# Design review: a nanobody against a DUF982 protein

The target was a DUF982 domain-containing protein from Rhizobiaceae.

Target sequence: MTDEQKTSPDSAEIRLSPDEAVVLFELLSRWSEENVAPTPDAACFESTAECAVLLGLLAGLQKQLVAPFREDYAAIVKAARRRLVPSWDYADLRG

Starting nanobody, numbered sequentially along the chain: EVQLLESGGGEVQPGGSLRLSCAASGFTVSKSWMSWYRQAPGKQREWVSIILNLGTPYYAESVKGRFTISRDNAKNTLYLQMSSLRAEDTAVYYCARYGRGSDSFISEEAADYWGQGTLVTVKP

The predicted pose of the binder on its target:
């Protein structure tokens, strides 16, 4: 739905901090690349639409982020993860 | 079992164009991050371009606007269209698959598989 719903009242804008954006980019990149890391198996999803949403988010991050191409990118990721861990008291997605 | 085979190199006059190809087997190009690197005589190998698995391309500043990375998913093949070629573009060009083994995406240590290279010579 494009022009008919161009400013859909139900659309969402989500703002990620620089740290959140980099951490999410790394997660989705690992999951979407062939033979790089374990990816959630099919049982984790109720619809391929969920996979499409995640890949769409990754595509957006790929177009916006410049940090992945810095020489110190691995250090940027490591520091972002450290800063976010104290803000989030979860061991897994179930809390 | 992963193989990368470059072709399309040759001699060209300044300002000319060439299209490099990299035929891949043993993995899926469209599910990988794929790069081009080059090495001029007596110099270190340098990153030229990368295309991410969802099709987003990036370029080294020295080639931006002149080179275009692309792929043909049905043929499992990566391309580098080079135009406005200059003498400093003379090098052996390598395609590579990103393997996440480095501190930087553009470091040559980031690649886990390499082709044999194809020579591009831009006449003075």
């Amino acid at each position: 739905m494009t022009d008919e719903q161009k400013t859909s009242p139900d659309s969402a804008e989500i703002r990620l901090s620089p740290d959140e954006a980099v951490v999410l980019f790394e997660l989705l990149s690992r999951w979407s690349e062939e033979n790089v890391a374990p990816t959630p198996d099919a049982a984790c999803f109720e619809s391929t639409a969920e996979c499409a949403v995640l890949l769409g988010l990754l595509a957006g991050l790929q177009k916006q982020l410049v940090a992945p191409f810095r020489e110190d990118y691995a250090a940027i990721v490591k520091a972002a993860r450290r800063r976010l861990v104290p803000s989030w008291d979860y061991a897994d997605l179930r809390g | 079992e992963v193989q990368l085979l470059e072709s399309g190199g040759g001699e060209v006059q300044p300002g000319g164009s060439l299209r490099l190809s990299c035929a891949a087997s043993g993995f899926t190009v469209s599910k990988s991050w794929m790069s081009w690197y080059r090495q001029a005589p007596g110099k270190q190998r340098e990153w030229v371009s990368i295309i991410l698995n969802l099709g987003t391309p990036y370029y080294a500043e020295s080639v931006k606007g002149r080179f275009t990375i692309s792929r043909d998913n049905a043929k499992n093949t990566l391309y580098l269209q080079m135009s406005s070629l200059r003498a400093e573009d003379t090098a052996v060009y390598y395609c590579a698959r990103y393997g996440r083994g480095s501190d930087s995406f553009i470091s040559e240590e980031a690649a886990d598989y390499w082709g044999q290279g194809t020579l591009v010579t831009v006449k003075p």

All structures and binding effects described here were computed, not measured.

## 1. T56E and D103I

Together, T56E and D103I were predicted to impair binding severely. In the starting binder, Thr56 in CDR2 lay against target Gln62 and hydrogen-bonded to it, while Asp103 in CDR3 touched target Ala74 and joined it through a backbone hydrogen bond. The variant could not be placed reliably on the target. One change added a charge and the other removed one, but their effects could not be separated, and neither was kept.

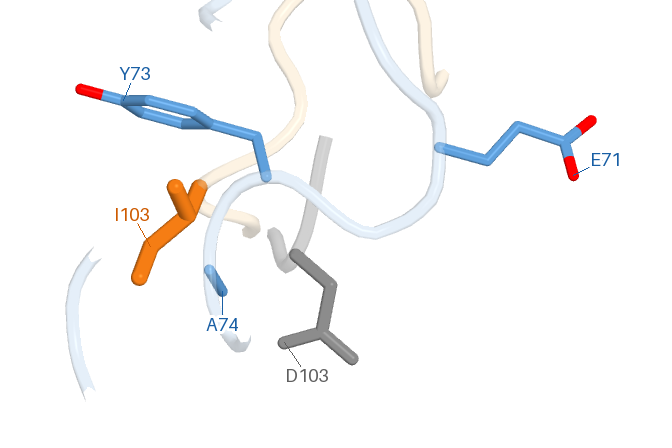
D103I near target Glu71, Tyr73 and Ala74, with the variant laid onto the earlier pose, the old side chain in gray, the new one in orange and target residues in blue. In every panel, a dashed line is a polar contact in that particular model; some don't hold up in repeat predictions, and the text doesn't count them.

## 2. L52V

The L52V variant scored far below the starting design. Leu52 in CDR2 had rested against target Gln62 and Phe69, and with valine no dependable binding mode emerged. Valine is also hydrophobic, but it is shorter and branches closer to the backbone, so it may have lacked the reach to fill this space.

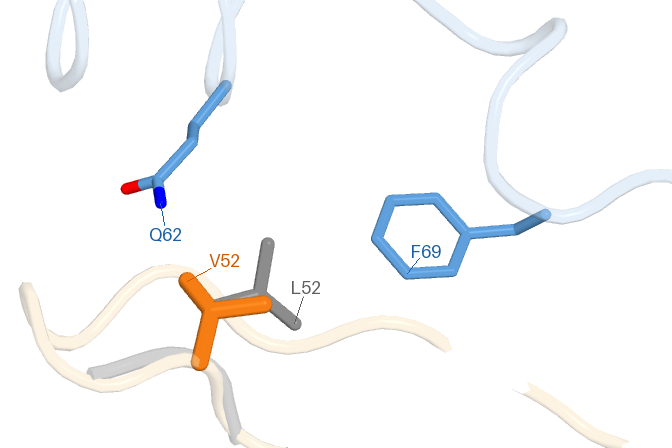
L52V beside target Gln62 and Phe69.

## 3. L54V and Y98K

Combining L54V with Y98K was predicted to be deleterious relative to the starting design. Binder Leu54 in CDR2 had lain along a target helix, meeting its Leu58, Ala59 and Gln62, whereas Tyr98 in CDR3 only grazed target Glu33. The variant's position on the target was uncertain. Shortening the leucine was a plausible cause, although the new lysine could also have disturbed CDR3.

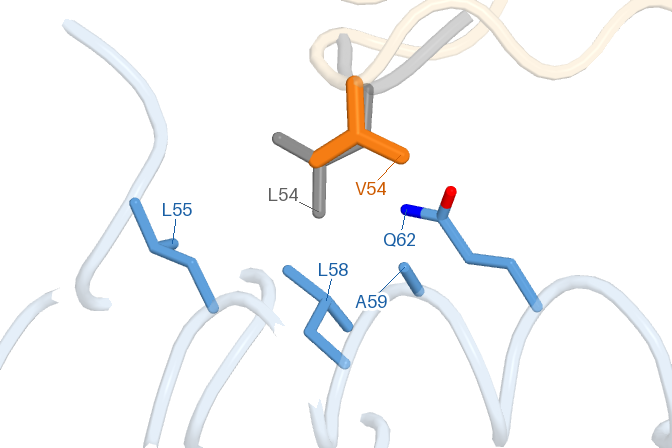
L54V with target Leu55, Leu58, Ala59 and Gln62.

## 4. L54I

On its own, L54I was predicted to impair binding greatly, and the starting design remained the best so far. No reliable complex was obtained to show what became of the contacts with target Leu58, Ala59 and Gln62. Isoleucine matches leucine in size but, like valine, branches at the beta carbon. This suggested that shape mattered here and that hydrophobicity alone was insufficient.

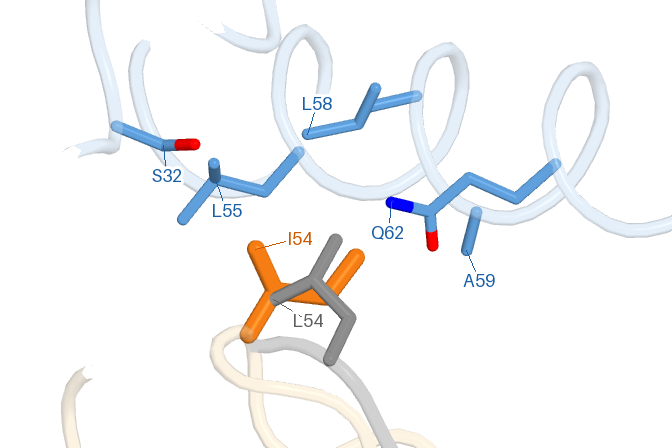
L54I among target Ser32, Leu55, Leu58, Ala59 and Gln62.

## 5. N53R

With N53R, the binder scored far below the starting design. Asn53 in CDR2 had hydrogen-bonded to the backbone and side chain of target Ser32 and to target Gln62, linking separate helices. The arginine variant had no convincing placement. A compact amide can both donate and accept hydrogen bonds at short range, a role that a long, charged side chain probably could not fill.

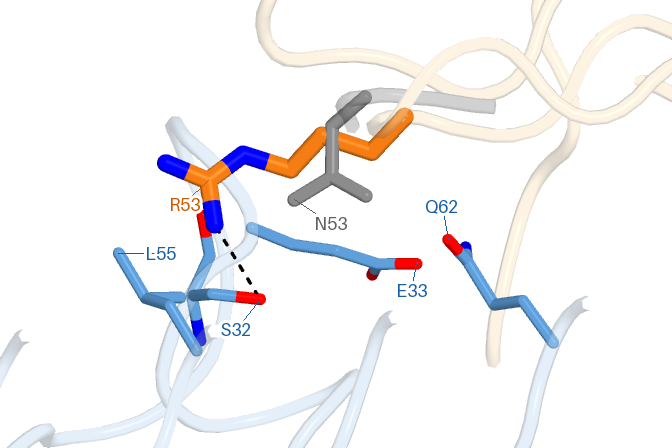
N53R near target Ser32, Glu33, Leu55 and Gln62.

## 6. S104Y

S104Y was predicted to be neutral and was not carried forward. Ser104 in CDR3 had touched target Glu71, and tyrosine spread further along that loop to Phe69 and Arg70. Elsewhere, binder Leu52 lost contact with target Phe69, and binder Phe105 with target Phe25 and Tyr73. The surface gained by the new ring may have been offset by this lost hydrophobic packing.

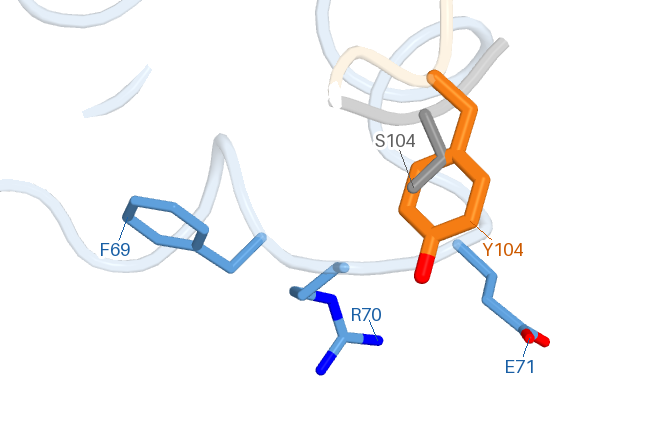
S104Y alongside target Phe69, Arg70 and Glu71.

## 7. T56A and Y58H

The CDR2 changes T56A and Y58H were predicted to improve binding, and this variant became the best design so far. Ala56 gave up threonine's hydrogen bond to target Gln62 but stayed against that residue and also met target Lys63. Binder His58 did what tyrosine had done, bonding to the backbone of target Gln62 and leaning on target Phe69. In CDR1, Thr28 and Lys31 lost their hydrogen bonds to target Glu34.

Smaller side chains may have let CDR2 settle more comfortably against the helix, but neither change could be credited alone.

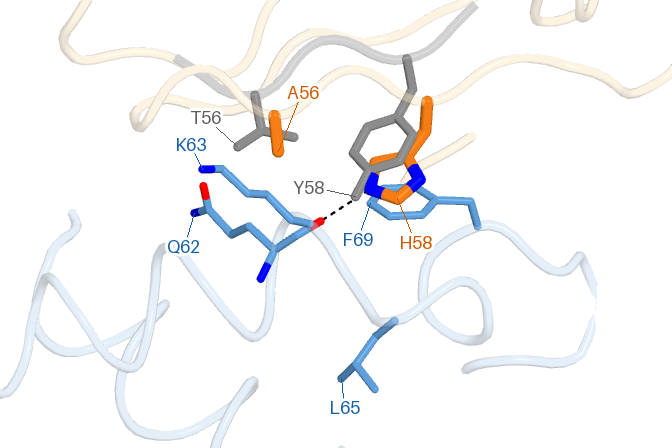
Y58H and T56A with target Gln62, Lys63, Leu65 and Phe69.

## 8. A56S

The A56S variant scored below the new best design so far, so alanine stayed. Serine preserved the contact with target Gln62 but lost the one with target Lys63. Its hydroxyl gained no hydrogen bond to the target, suggesting that a plain methyl group better suited the nonpolar stretches of these long side chains.

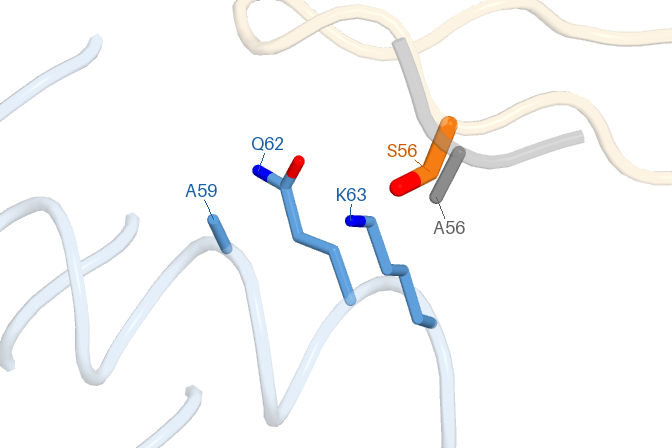
A56S next to target Ala59, Gln62 and Lys63.

## 9. I106G

I106G was predicted to be strongly deleterious and was dropped. Ile106 in CDR3 had been in contact with target Phe69, and the glycine variant could not be positioned with confidence. Glycine removes the hydrophobic side chain and gives the backbone more freedom, so both lost packing and a looser loop were possible explanations.

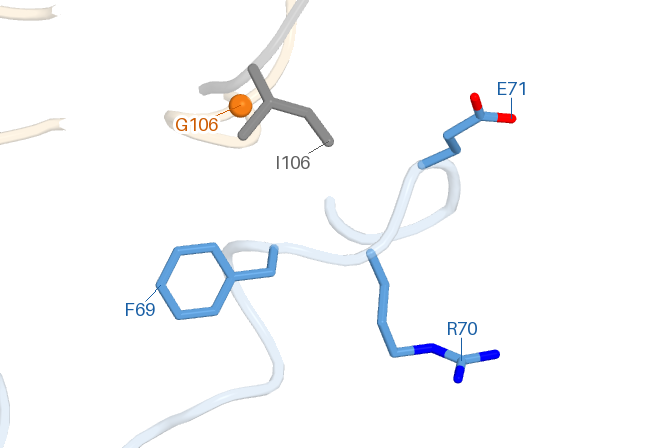
I106G near target Phe69, Arg70 and Glu71.

## 10. L52Y

L52Y was predicted to be beneficial and joined T56A and Y58H in the best design so far. Tyr52 retained leucine's contacts with target Gln62 and Phe69 and extended to target Phe25, which binder Trp33 no longer touched. Binder Arg100 also regained a salt bridge to target Glu26 that had been present at the start. The longer aromatic side chain appeared to fill the space between the target's phenylalanines, consistent with the poor result for the shorter valine.

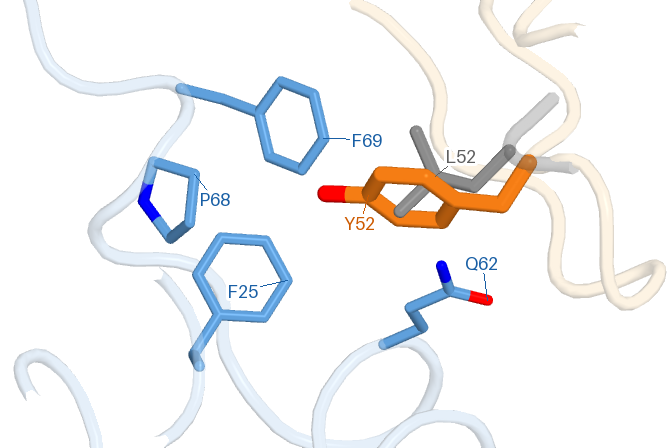
L52Y among target Phe25, Gln62, Pro68 and Phe69.

## 11. I106G with Tyr52 present

Applied to the Tyr52 design, I106G scored far below the best design so far and was discarded. Gly106 formed a backbone hydrogen bond with target Arg70, but isoleucine's contact with target Phe69 was gone. Binder His58 also left Phe69, while binder Asp103 and Phe105 lost their packing against target Ala74 and Phe25, respectively.

New contacts linked binder Trp33 to target Phe25, Tyr52 to the backbone of target Leu65, and His58 to target Val66. These apparently did not compensate for the losses.

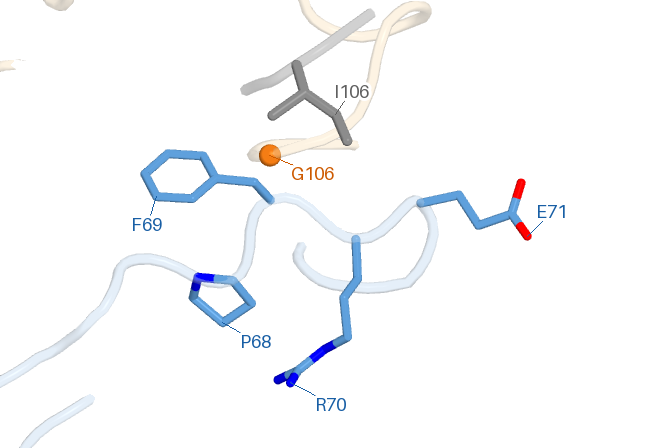
I106G with target Pro68, Phe69, Arg70 and Glu71.

## 12. G99K

G99K was predicted to improve binding and was added to the best design so far. Neither glycine nor lysine at this CDR3 position made a persistent contact with the target. Nearby, however, binder Arg100 came to lie against target Arg30 and Glu33, and binder Asp103 recovered its backbone hydrogen bond with target Ala74. The benefit was probably indirect, perhaps because replacing a flexible glycine steadied the loop, although the contacts did not establish a mechanism.

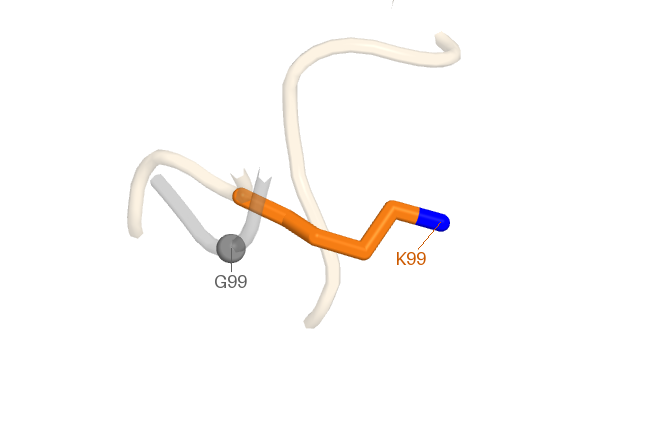
G99K, with no target residue close enough to be drawn.

## 13. I50Y and I106Y

The pair I50Y and I106Y was predicted to impair binding severely, and neither change was kept. Both binder isoleucines had touched target Phe69. Tyr50 maintained that contact and added a hydrogen bond to the Phe69 backbone, but Tyr106 met target Ala74 instead, and the binder shifted on the target.

Binder Asp103 and Ser104 lost their hydrogen bonds to the backbones of target Ala74 and Arg70, and binder Trp33 exchanged target Ser29 for Phe25. The space around Phe69 may have been too tight for one or both added rings.

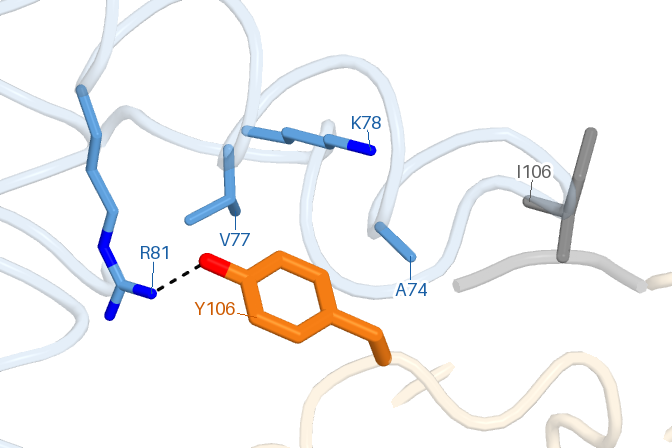
I106Y near target Ala74, Val77, Lys78 and Arg81, with the old binder laid onto the new pose.

## 14. R100S and S104Y

A variant carrying R100S and S104Y scored far below the best design so far. Binder Arg100 had formed salt bridges with target Glu26 and Glu33, while Ser104 had bonded to the backbone of target Arg70 and touched Glu71. No trustworthy arrangement of the new complex emerged. Losing the charge pairing was the likelier cause, since S104Y alone had been neutral, but that comparison came from an earlier design.

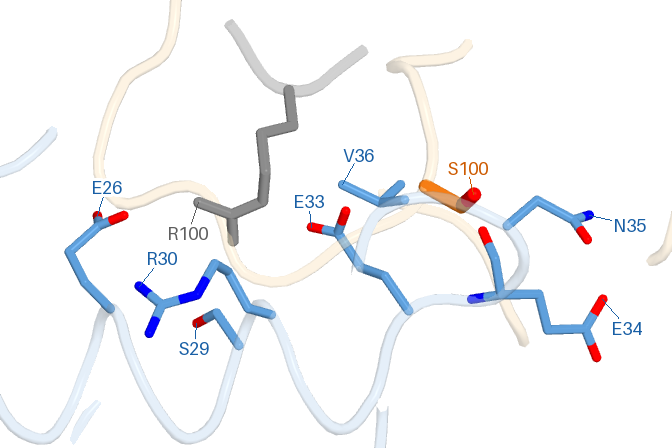
R100S near target Glu26, Ser29, Arg30 and Glu33, with the variant laid onto the earlier pose.

## 15. I106G with Tyr52 and Lys99 present

In the design containing Lys99, I106G was again predicted to be strongly deleterious. Glycine lost the contact with target Phe69 and found no lasting replacement. Binder Trp33 gained packing and a hydrogen bond with target Glu33, and Asn53 bonded to target Ser32, while binder Arg100 stopped lying against Glu33. The same large penalty in three backgrounds argued that Ile106 supplied packing or loop support that polar contacts elsewhere could not replace.

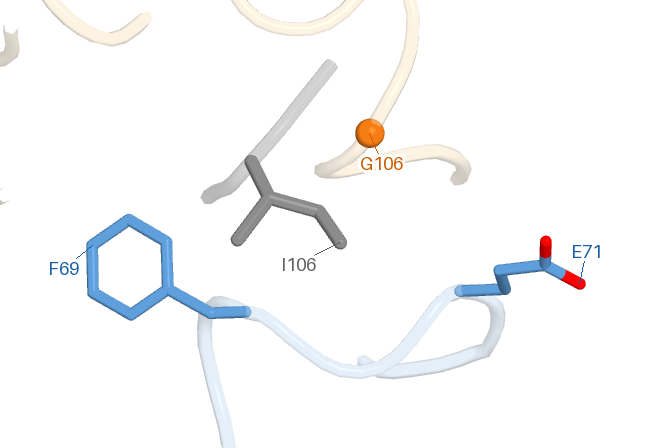
I106G beside target Phe69 and Glu71.

## 16. Y52V

Y52V was predicted to impair binding greatly, so tyrosine was retained. Valine still touched target Gln62 and Phe69 but fell short of Phe25. Binder Trp47, in the framework, lost target Phe69, Trp33 lost target Ser29, and Ser104 lost its bond to target Arg70, although Ile106 gained contact with target Glu71. As with L52V, a short side chain seemed unable to support the surrounding interface.

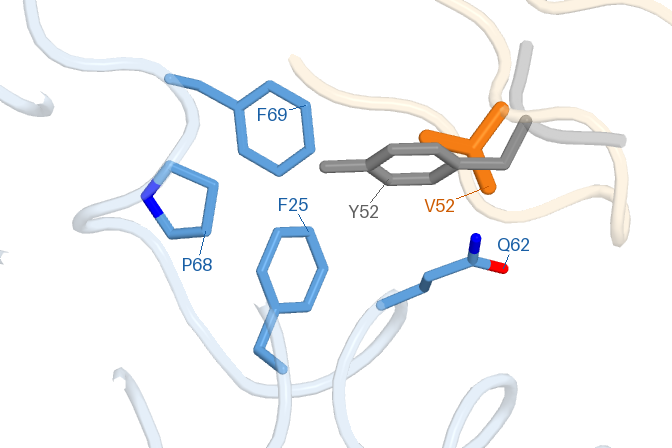
Y52V with target Phe25, Gln62, Pro68 and Phe69.

## 17. F105L

The F105L variant scored about level with the best design so far, which kept phenylalanine. Phe105 in CDR3 had nestled among target Phe25, Pro68, Phe69 and Tyr73. Leucine preserved the backbone hydrogen bond with Pro68 and the packing against Pro68 and Phe69, but lost Phe25 and Tyr73. Binder Trp33 picked up contact with target Phe25, which may have helped make the smaller hydrophobic side chain tolerable.

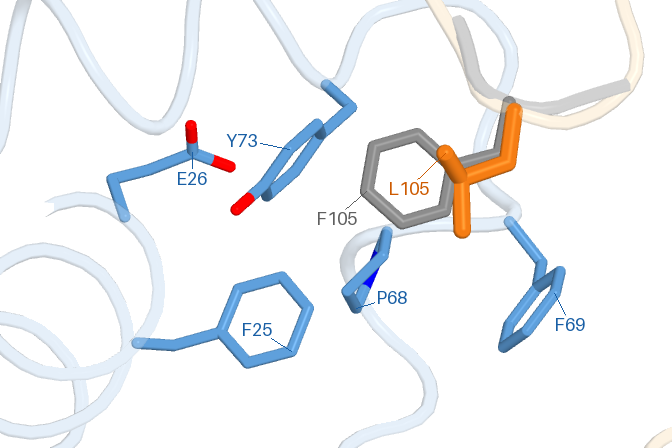
F105L among target Phe25, Pro68, Phe69 and Tyr73.

## 18. Y52W and H58Q

Introduced together, Y52W and H58Q were predicted to be highly deleterious and were not adopted. Binder Tyr52 had spanned target Phe25, Gln62 and Phe69, while His58 had bonded to the backbone of target Gln62 and touched Phe69. The variant's placement was too uncertain to assign contacts. Tryptophan may have been too bulky, or glutamine may have lacked the flat ring shared by histidine and tyrosine, but the pairing left this unresolved.

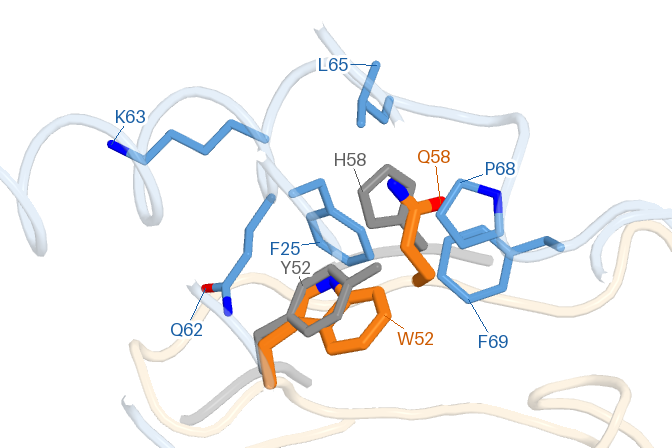
Y52W and H58Q near target Phe25, Gln62, Pro68 and Phe69.

## 19. L54H

L54H scored below the best design so far, and leucine stayed. Binder Leu54 had contacted target Leu58, Ala59 and Gln62. Histidine kept Ala59, exchanged target Leu58 for Leu55, and hydrogen-bonded to Gln62. Elsewhere, binder Trp33 gained contact with target Glu33, while Ser104 lost its hold on target Arg70 and Glu71. A polar ring probably matched this largely nonpolar patch less well than leucine, despite the added hydrogen bond.

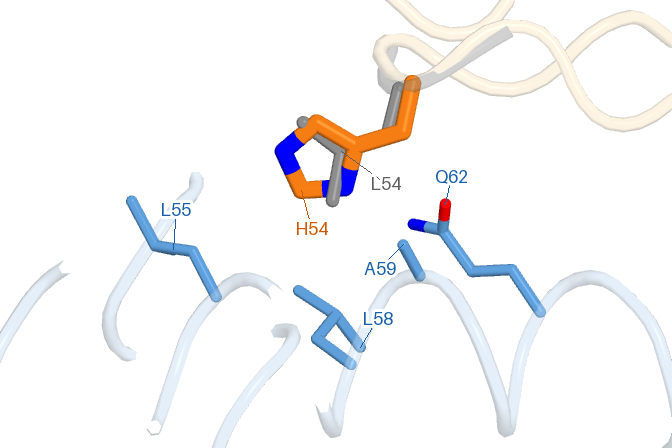
L54H alongside target Leu55, Leu58, Ala59 and Gln62.

## The final design

The best design overall was variant 12, carrying L52Y, T56A, Y58H and G99K. It scored far above the starting design, and its interface was predicted with confidence.

Final sequence: EVQLLESGGGEVQPGGSLRLSCAASGFTVSKSWMSWYRQAPGKQREWVSIIYNLGAPHYAESVKGRFTISRDNAKNTLYLQMSSLRAEDTAVYYCARYKRGSDSFISEEAADYWGQGTLVTVKP

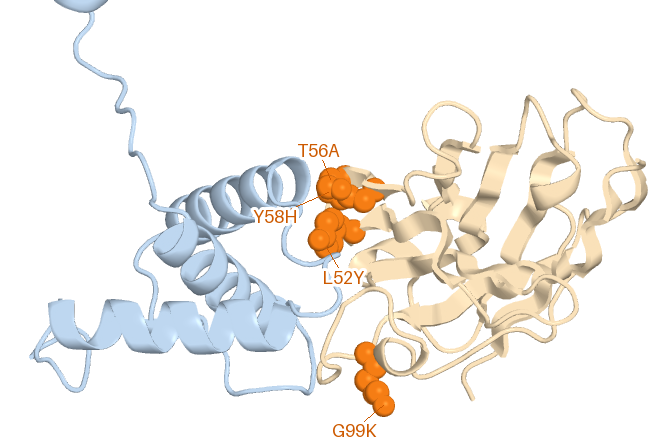
The whole final complex, with the target in pale blue, the binder in pale orange and the side chains that differ from the start as orange spheres.

## What this target wants from a binder

The predictions favored hydrophobic and aromatic side chains around target Phe69, supplied by binder Trp47, Ile50, Tyr52, His58, Phe105 and Ile106. Tyrosine was the best residue tried at binder position 52, where it also reached target Phe25. Isoleucine was preferred at 106, while 105 accepted either phenylalanine or leucine.

Along the helix bearing target Gln62, they favored a compact hydrogen-bonding Asn53, a nonpolar Leu54, and a small Ala56 paired with His58 on the binder. In CDR3, they favored a positive Arg100 facing target Glu26 and Glu33, lysine over glycine at 99, and hydrogen bonds from Asp103, Ser104 and Phe105 to the target backbone.

The predictions argued against valine at binder position 52, arginine at 53, isoleucine or histidine at 54, serine at 56 and glycine at 106. The combinations T56E with D103I, L54V with Y98K, I50Y with I106Y, R100S with S104Y, and Y52W with H58Q were also disfavored, although only as pairs. Overall, they favored preserving the fit around target Phe69 and Gln62 over adding hydrogen bonds at its expense.